# Mutations in an antibody Fv against the HigB toxin

The target is the HigB toxin protein from Pseudomonadota.

Target sequence: MEIESVRHKALRVYLRTGKPKGLNADVADRLRNMIAFIQAANDMSELKIPPNFGFHMLTGDRAGTAAMTVTRNWRLTFRFNKDKQIVDMDL

Starting Fv, numbered sequentially along each chain: VH: QVQLVQSGAEVKKPGSSVKVSCKASGGSFSDAIISWVRQAPGQGLEYLGYIALFSGNARYNQKFKGRVTITADKSTSTAYMELSSLRSEDTAVYYCARGRMEDGEYLPFDYWGQGTMVTVSS VL: DVVMTQSPLSLPVTLGQPASISCRSSQSLVNGQGNTYLYWFQQRPGQSPRRLIYKVSNRDSGVPDRFSGSGSGTDFTLKISRVEAEDVGVYYCMQSIQLPITFGQGTKLEIK

Computed backbone of the complex, before any changes:
Amino acid sequence: MEIESVRHKALRVYLRTGKPKGLNADVADRLRNMIAFIQAANDMSELKIPPNFGFHMLTGDRAGTAAMTVTRNWRLTFRFNKDKQIVDMDL
Amino acid sequence: QVQLVQSGAEVKKPGSSVKVSCKASGGSFSDAIISWVRQAPGQGLEYLGYIALFSGNARYNQKFKGRVTITADKSTSTAYMELSSLRSEDTAVYYCARGRMEDGEYLPFDYWGQGTMVTVSS
Amino acid sequence: DVVMTQSPLSLPVTLGQPASISCRSSQSLVNGQGNTYLYWFQQRPGQSPRRLIYKVSNRDSGVPDRFSGSGSGTDFTLKISRVEAEDVGVYYCMQSIQLPITFGQGTKLEIK
Repeated sequence: MEIESVRHKALRVYLRTGKPKGLNADVADRLRNMIAFIQAANDMSELKIPPNFGFHMLTGDRAGTAAMTVTRNWRLTFRFNKDKQIVDMDL
Repeated sequence: QVQLVQSGAEVKKPGSSVKVSCKASGGSFSDAIISWVRQAPGQGLEYLGYIALFSGNARYNQKFKGRVTITADKSTSTAYMELSSLRSEDTAVYYCARGRMEDGEYLPFDYWGQGTMVTVSS
Repeated sequence: DVVMTQSPLSLPVTLGQPASISCRSSQSLVNGQGNTYLYWFQQRPGQSPRRLIYKVSNRDSGVPDRFSGSGSGTDFTLKISRVEAEDVGVYYCMQSIQLPITFGQGTKLEIK
């Protein structure tokens, strides 16, 4: 699945340049694996097959937003547009 | 009644390739996840990878990167595992196993094929 | 890789007596949603593996109620309340929280 937009500035720079400036080293390494997994997937349901990053849809005020666990203190969030592209990726 | 029937035993020389088939019957194939697991004689179970039929995407144990290819043919309800550059250490029984998505959760390996013995010897 | 360590590796048991198999993972099998991805399989002599228990404690259909699973985090147990002759075989724990999926070494249950 293609990533169309990234809200988090340091994450956007990391995805564009490979430079993890502004990200904790452990967070950056785990994000690299998670994002590679998301980009390789052809369907949202694949995000629930191993590796299990805790993919789920948020509820309430954030309904329509997906989440995955990076570390105990950090979550990756994003939404899907009508073209099945990933938008608003954030930490 | 769900069944997974595998192709017959094979004897191979080092450096060659083997392709094992796994034909599913008695259930929906198109929403299955077919995994491959091997067991060397007297040893435990080792995961090779899977193919998710609903997306056509395959994922592999990195230990076998470049040597394993997992594919499927929906028209014949058959999954395949091909292992290349065979070595004597690849001598094992190769199993296919089915998993499925249930209530948004992946449940692995609820049905297993009978196994296919692959012997690699010179 | 998540390393799954079983204990004991060999388990001789008298018919009708209980058996207990331990499985320890090198890291937590709990995802951010609180689900635990631990499974138990039985392999009878000459047969393919069979799933007994999914997600720690849920018995599969057709599995006798003398089998039970428990545990949390990194420490898990399979119990057989009264061993029967057909329980002979090798028992494996397995994790599916990350790739590669990994199994314990196996515990060979025998009737002594």

All structures and effects on binding are computed, not measured, and may be mistaken.

## 1. Heavy Tyr50Leu

The heavy Tyr50Leu mutant is predicted to engage the target far less strongly than its parent, the starting Fv. In CDR-H2, heavy Tyr50 lies against target Ile49 and hydrogen-bonds to the backbone of target Pro50. Leucine is shorter and has neither ring nor hydroxyl, so it probably cannot fill this role. The mutant yields no reliable pose in which to check that inference, and tyrosine stays.

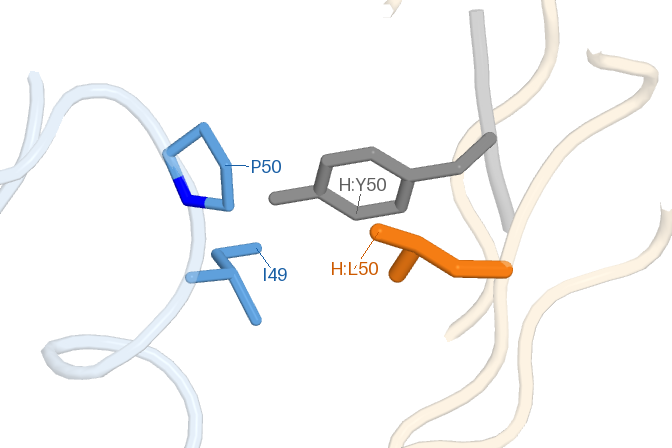
Heavy Tyr50Leu, with the old side chain in gray, the new one in orange, and target Ile49 and Pro50 in blue. In every panel, a dashed line is a polar contact in that particular model; the text follows the consensus of the predictions, so the two can differ.

## 2. Heavy Met101Ile

Per the model, binding after heavy Met101Ile moves upward relative to the parent. The methionine in CDR-H3 rests against target Lys48, and isoleucine keeps that contact while adding target Ser45. Its branched, less flexible side chain may sit more snugly on this helical surface. The mutant becomes the parent.

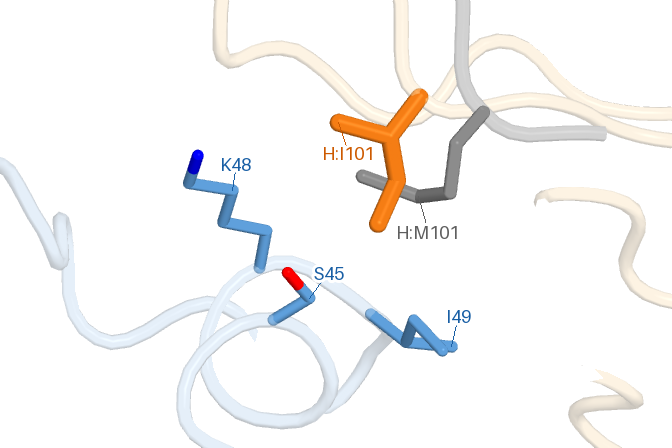
Heavy Met101Ile beside target Ser45, Lys48 and Ile49.

## 3. Heavy Ser55Arg

Predicted engagement of the target by the heavy Ser55Arg mutant wanes sharply. The small serine of CDR-H2 sits against target Glu46 and hydrogen-bonds to it. Arginine could in principle pair with a glutamate, but the mutant cannot be placed on the target with confidence. The site plausibly has room only for a short polar group, and serine is kept.

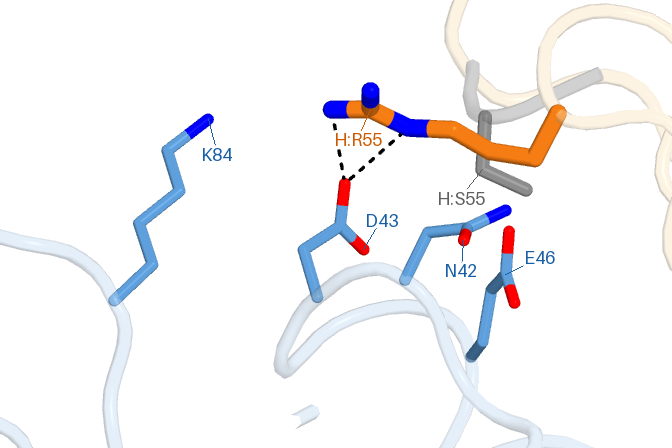
Heavy Ser55Arg with target Asn42, Asp43, Glu46 and Lys84.

## 4. Light Tyr37Asn

The light Tyr37Asn mutant is expected to engage the target about as strongly as the parent. In CDR-L1, tyrosine both packs against target Asn52 and hydrogen-bonds to it, whereas asparagine keeps only the hydrogen bond. Elsewhere, light Ile101 gains contact with target Pro50 and light Leu99 loses target Pro51. The ring may be dispensable, or these changes may offset one another. The mutation is not carried forward.

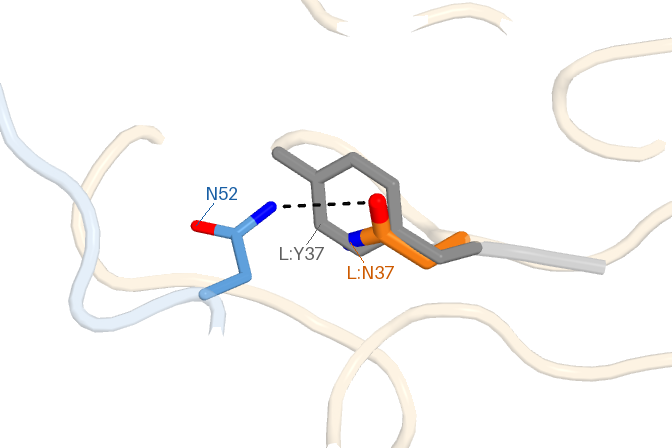
Light Tyr37Asn next to target Asn52.

## 5. Light Gly32Phe

Modelled binding after light Gly32Phe rises above that of the parent. Glycine in CDR-L1 only grazes target Thr69, while the phenyl ring lies across target Thr69, Thr71 and Arg72. Threonine methyl groups and the aliphatic stem of arginine offer nonpolar surface, and covering it probably explains the gain.

Other contacts adjust as well. Light Asn31 moves its hydrogen bond from target Asn52 to the backbone of target Pro51, a residue that light Tyr37 now also touches. Heavy Phe54 loses target Ile49, and heavy Tyr106 loses target Pro50. The mutation joins heavy Met101Ile in the parent.

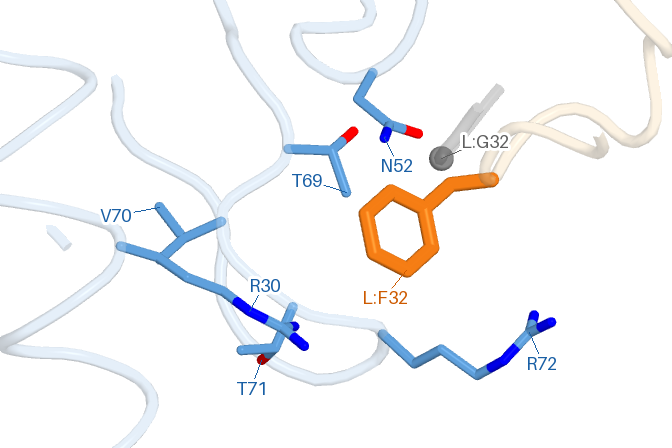
Light Gly32Phe among target residues including Thr69, Thr71 and Arg72.

## 6. Heavy Arg59Trp

Computed engagement by the heavy Arg59Trp mutant intensifies. The CDR-H2 arginine leans on target Phe37 and hydrogen-bonds to its backbone. Tryptophan gives up that bond but keeps the packing, and a backbone hydrogen bond between light Ile97 and target Asn52, seen in the starting Fv, returns. A broad, uncharged indole may suit the target's phenyl ring better than a charged side chain does. This mutant is the new parent.

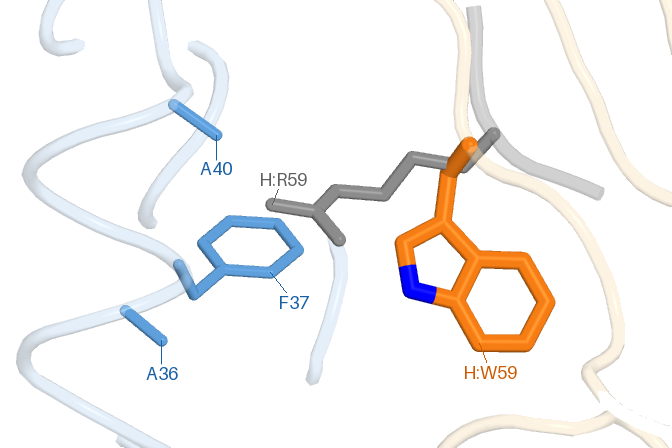
Heavy Arg59Trp with target Ala36, Phe37 and Ala40.

## 7. Light Phe32Arg

The light Phe32Arg mutant is predicted to bind much less strongly than the parent. Packing against target Thr69, Thr71 and Arg72 disappears and the pose shifts, with the new arginine forming a salt bridge to target Asp43 and light Leu99 meeting target Pro50. A positive charge may be unwelcome near target Arg72, and the salt bridge apparently does not make up for the lost ring. Phenylalanine remains.

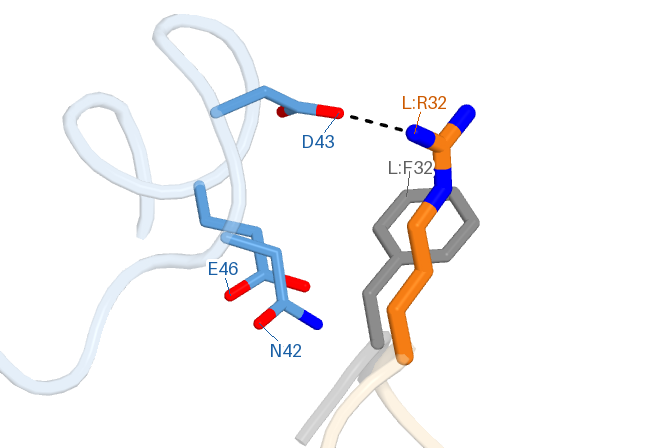
Light Phe32Arg with target Asn42, Asp43 and Glu46, the old binder laid onto the new pose.

## 8. Heavy Tyr106Phe

Per the model, binding after heavy Tyr106Phe moves neither up nor down appreciably. Either ring at this CDR-H3 position rests on target Ile49, which suggests that the hydroxyl adds little to an essentially hydrophobic contact. The parent keeps tyrosine.

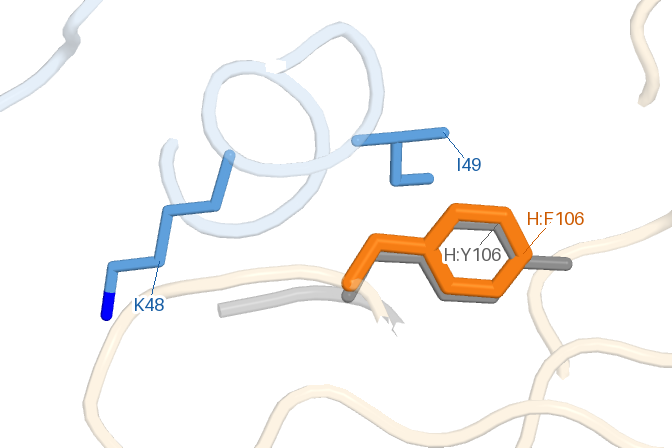
Heavy Tyr106Phe beside target Lys48 and Ile49.

## 9. Heavy Asn57Leu

Predicted engagement by the heavy Asn57Leu mutant weakens greatly. In CDR-H2, asparagine hydrogen-bonds to the backbone of target Ala40 and to target Glu46, and it fits against target Asn42 and Glu46. Leucine touches target Ala40 and Glu46 without bonding to either, and light Phe32 loses target Thr71. Because the side chains are similar in size, the missing amide is the likely cause. The mutation is dropped.

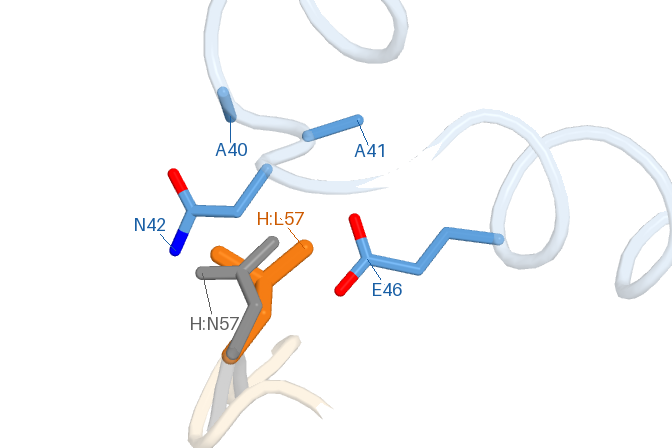
Heavy Asn57Leu with target Ala40, Ala41, Asn42 and Glu46.

## 10. Light Leu99Tyr

The light Leu99Tyr mutant is computed to engage the target less strongly than the parent. Leucine in CDR-L3 only brushes target Phe37 and Pro50, and tyrosine reaches target Ile49. However, light Ile97 loses its backbone hydrogen bond with target Asn52, and light Phe32 loses target Arg72. The larger ring may gain its contact by nudging more useful ones out of place. Leucine is retained.

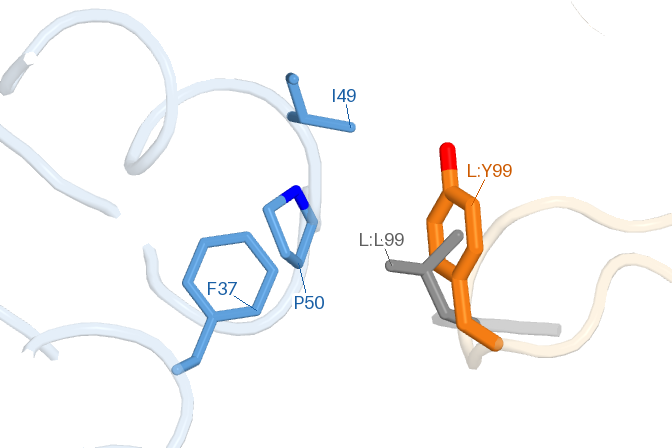
Light Leu99Tyr near target Phe37, Ile49 and Pro50.

## 11. Heavy Ile101Met

Modelled binding after the reversion heavy Ile101Met stays about level with the parent. Methionine keeps target Lys48 and lets go of target Ser45, reversing the contact change of mutant 2. The contacts do not explain why the earlier advantage of isoleucine fails to reappear, so that advantage may depend on the surrounding sequence. Isoleucine stays.

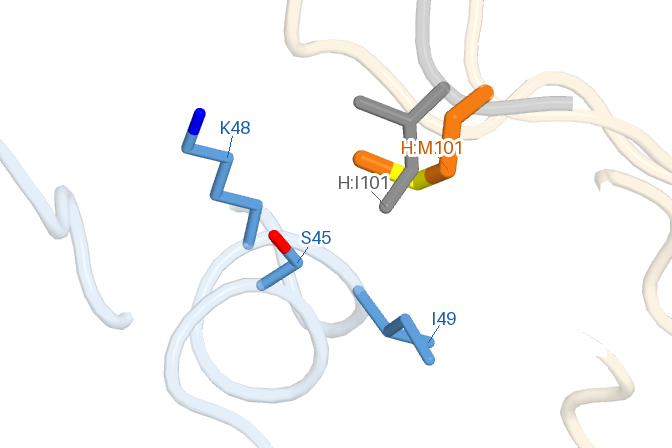
Heavy Ile101Met beside target Ser45, Lys48 and Ile49.

## 12. Heavy Asn57Lys

Engagement by the heavy Asn57Lys mutant is predicted to wane steeply. Lysine lies against target Ala40 and Glu46, but it replaces none of the asparagine's hydrogen bonds and forms no salt bridge. Heavy Trp59 also loses target Phe37, and light Asn31 loses its bond to the backbone of target Pro51. Together with the leucine result, this points to a need for the amide's geometry, which neither hydrophobicity nor complementary charge supplies. The parent is unchanged.

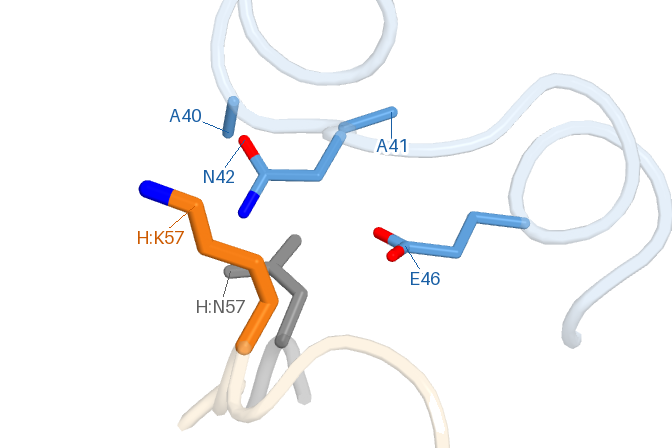
Heavy Asn57Lys with target Ala40, Ala41, Asn42 and Glu46.

## 13. Heavy Ile101Val

The heavy Ile101Val mutant is expected to bind less strongly than the parent. Valine, one carbon smaller, still meets target Lys48 but no longer target Ser45, and light Phe32 loses target Arg72. Methionine also misses target Ser45, at no evident cost in this parent, so that contact alone is an unlikely explanation. Reduced bulk or the change at light Phe32 may matter more. Isoleucine is kept.

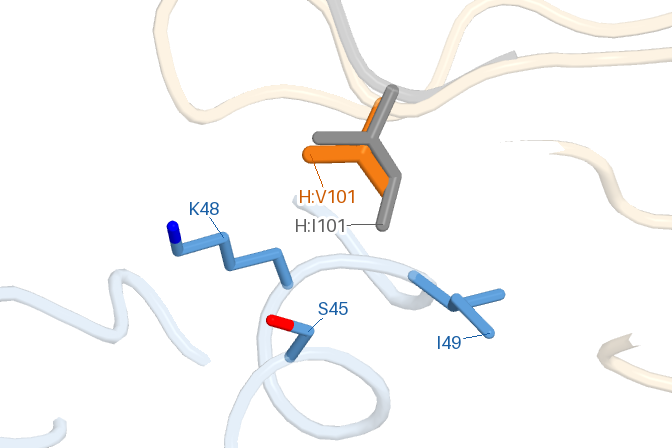
Heavy Ile101Val beside target Ser45, Lys48 and Ile49.

## 14. Heavy Tyr50Arg

Per the model, binding after heavy Tyr50Arg falls far below that of the parent. Tyrosine here rests on target Ile49, now without its earlier hydrogen bond, and the arginine mutant gives no trustworthy pose. Since neither leucine nor arginine can stand in, the site appears to favor an aromatic ring against the target's isoleucine. The mutation is discarded.

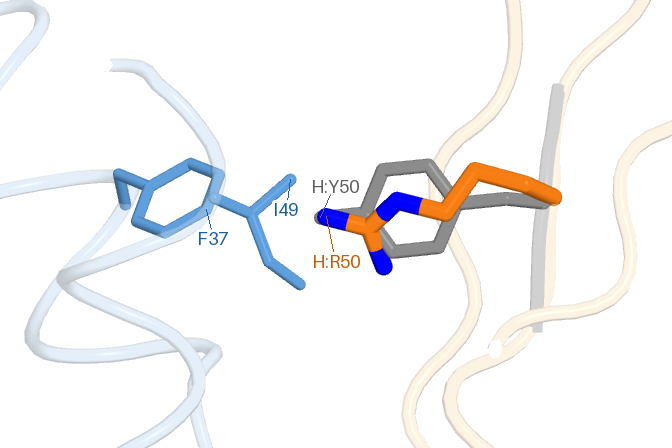
Heavy Tyr50Arg laid onto the earlier design's pose, with target Phe37 and Ile49.

## 15. Heavy Phe54Ala

Computed engagement by the heavy Phe54Ala mutant wanes. The CDR-H2 ring spreads over target Asp43, Ser45 and Glu46, whereas alanine makes no lasting contact. Although these target residues are polar, their backbone and methylene groups probably give the ring useful surface to cover. Phenylalanine stays.

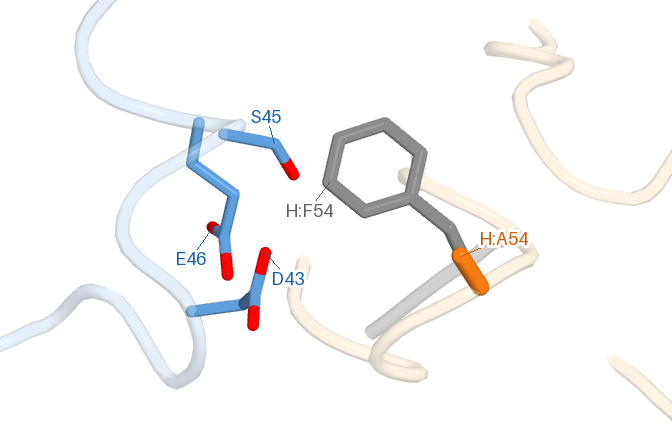
Heavy Phe54Ala with target Asp43, Ser45 and Glu46.

## 16. Heavy Leu53Ile

The heavy Leu53Ile mutant is predicted to engage the target about as strongly as the parent. Although this position lies in CDR-H2, neither side chain touches the target consistently, so the conservative exchange presumably has little to disturb. It is not adopted.

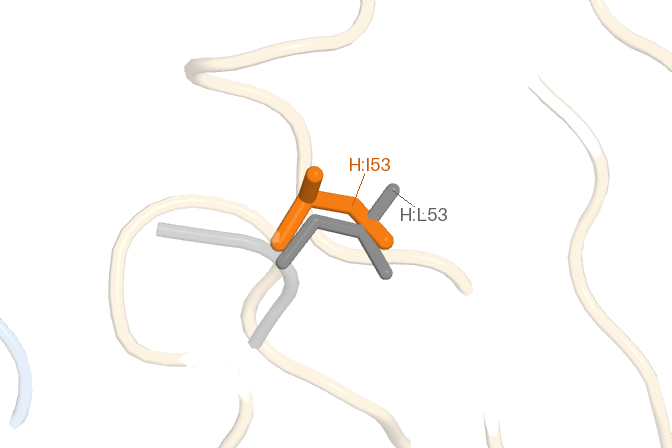
Heavy Leu53Ile, with no target residue close enough to be drawn.

## 17. Light Gln33Phe

Modelled binding after light Gln33Phe moves sharply downward from the parent. Glutamine in CDR-L1 only skims target Pro51, Gly54 and His56, while phenylalanine settles against target Gly54 and His56. No loss appears elsewhere, so the contacts do not account for the result. One possibility is that the ring shields polar loop groups from water without offering them a partner. Glutamine is retained.

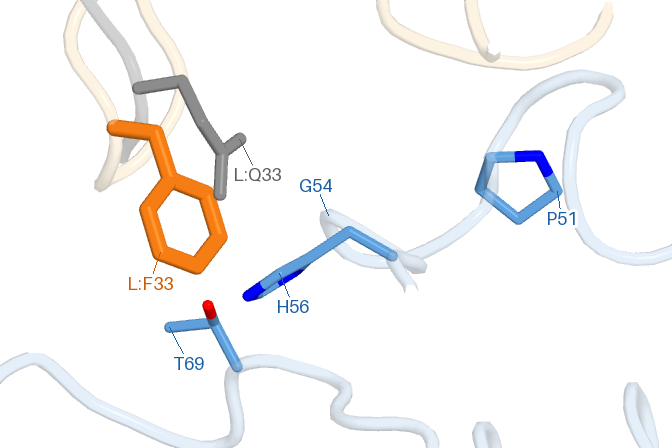
Light Gln33Phe near target Pro51, Gly54, His56 and Thr69.

## Final design and the preferences of the target

The best design is mutant 6, which combines heavy Met101Ile, light Gly32Phe and heavy Arg59Trp. It is predicted to bind far better than the starting Fv, and its interface is modelled with confidence.

Final Fv: VH: QVQLVQSGAEVKKPGSSVKVSCKASGGSFSDAIISWVRQAPGQGLEYLGYIALFSGNAWYNQKFKGRVTITADKSTSTAYMELSSLRSEDTAVYYCARGRIEDGEYLPFDYWGQGTMVTVSS VL: DVVMTQSPLSLPVTLGQPASISCRSSQSLVNFQGNTYLYWFQQRPGQSPRRLIYKVSNRDSGVPDRFSGSGSGTDFTLKISRVEAEDVGVYYCMQSIQLPITFGQGTKLEIK

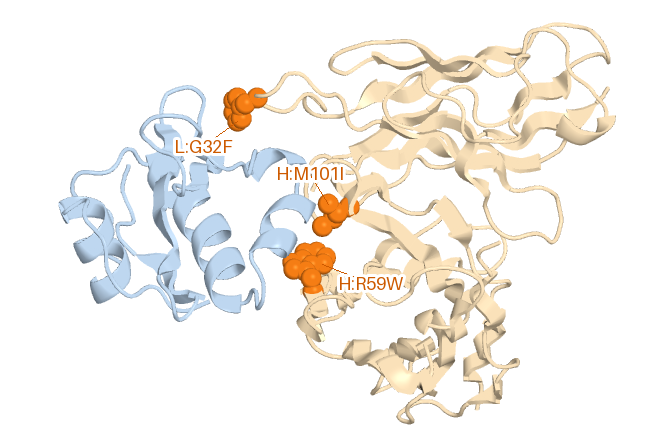
The final complex, with the target in pale blue, the binder in pale orange, and side chains that differ from the start as orange spheres.

The predictions favor a binder anchored through CDR-H2. Around target Ala40, Asn42 and Glu46, they call for short hydrogen-bonding residues, heavy Ser55 and Asn57. Aromatic residues flank this polar center: heavy Tyr50 on target Ile49, heavy Phe54 over target Asp43, Ser45 and Glu46, and heavy Trp59 on target Phe37. In CDR-H3, heavy position 101 suits a hydrophobic side chain larger than valine against target Lys48, with isoleucine doing at least as well as methionine. Heavy position 106 accepts tyrosine or phenylalanine.

On the light chain, the predictions favor phenylalanine at position 32, covering target Thr69, Thr71 and Arg72. Light Asn31 and Ile97 add hydrogen bonds to the target backbone at Pro51 and Asn52, though neither is tested by mutation.

The predictions argue against arginine at heavy positions 50 and 55 or light position 32, against leucine or lysine in place of heavy Asn57, and against removing the rings of heavy Tyr50 and Phe54. They also disfavor phenylalanine at light position 33 and tyrosine at light position 99, even though each gains packing. An added contact or a complementary charge is therefore not enough in itself, and the favored side chains are those that appear to match the local shape and hydrogen-bonding pattern of HigB.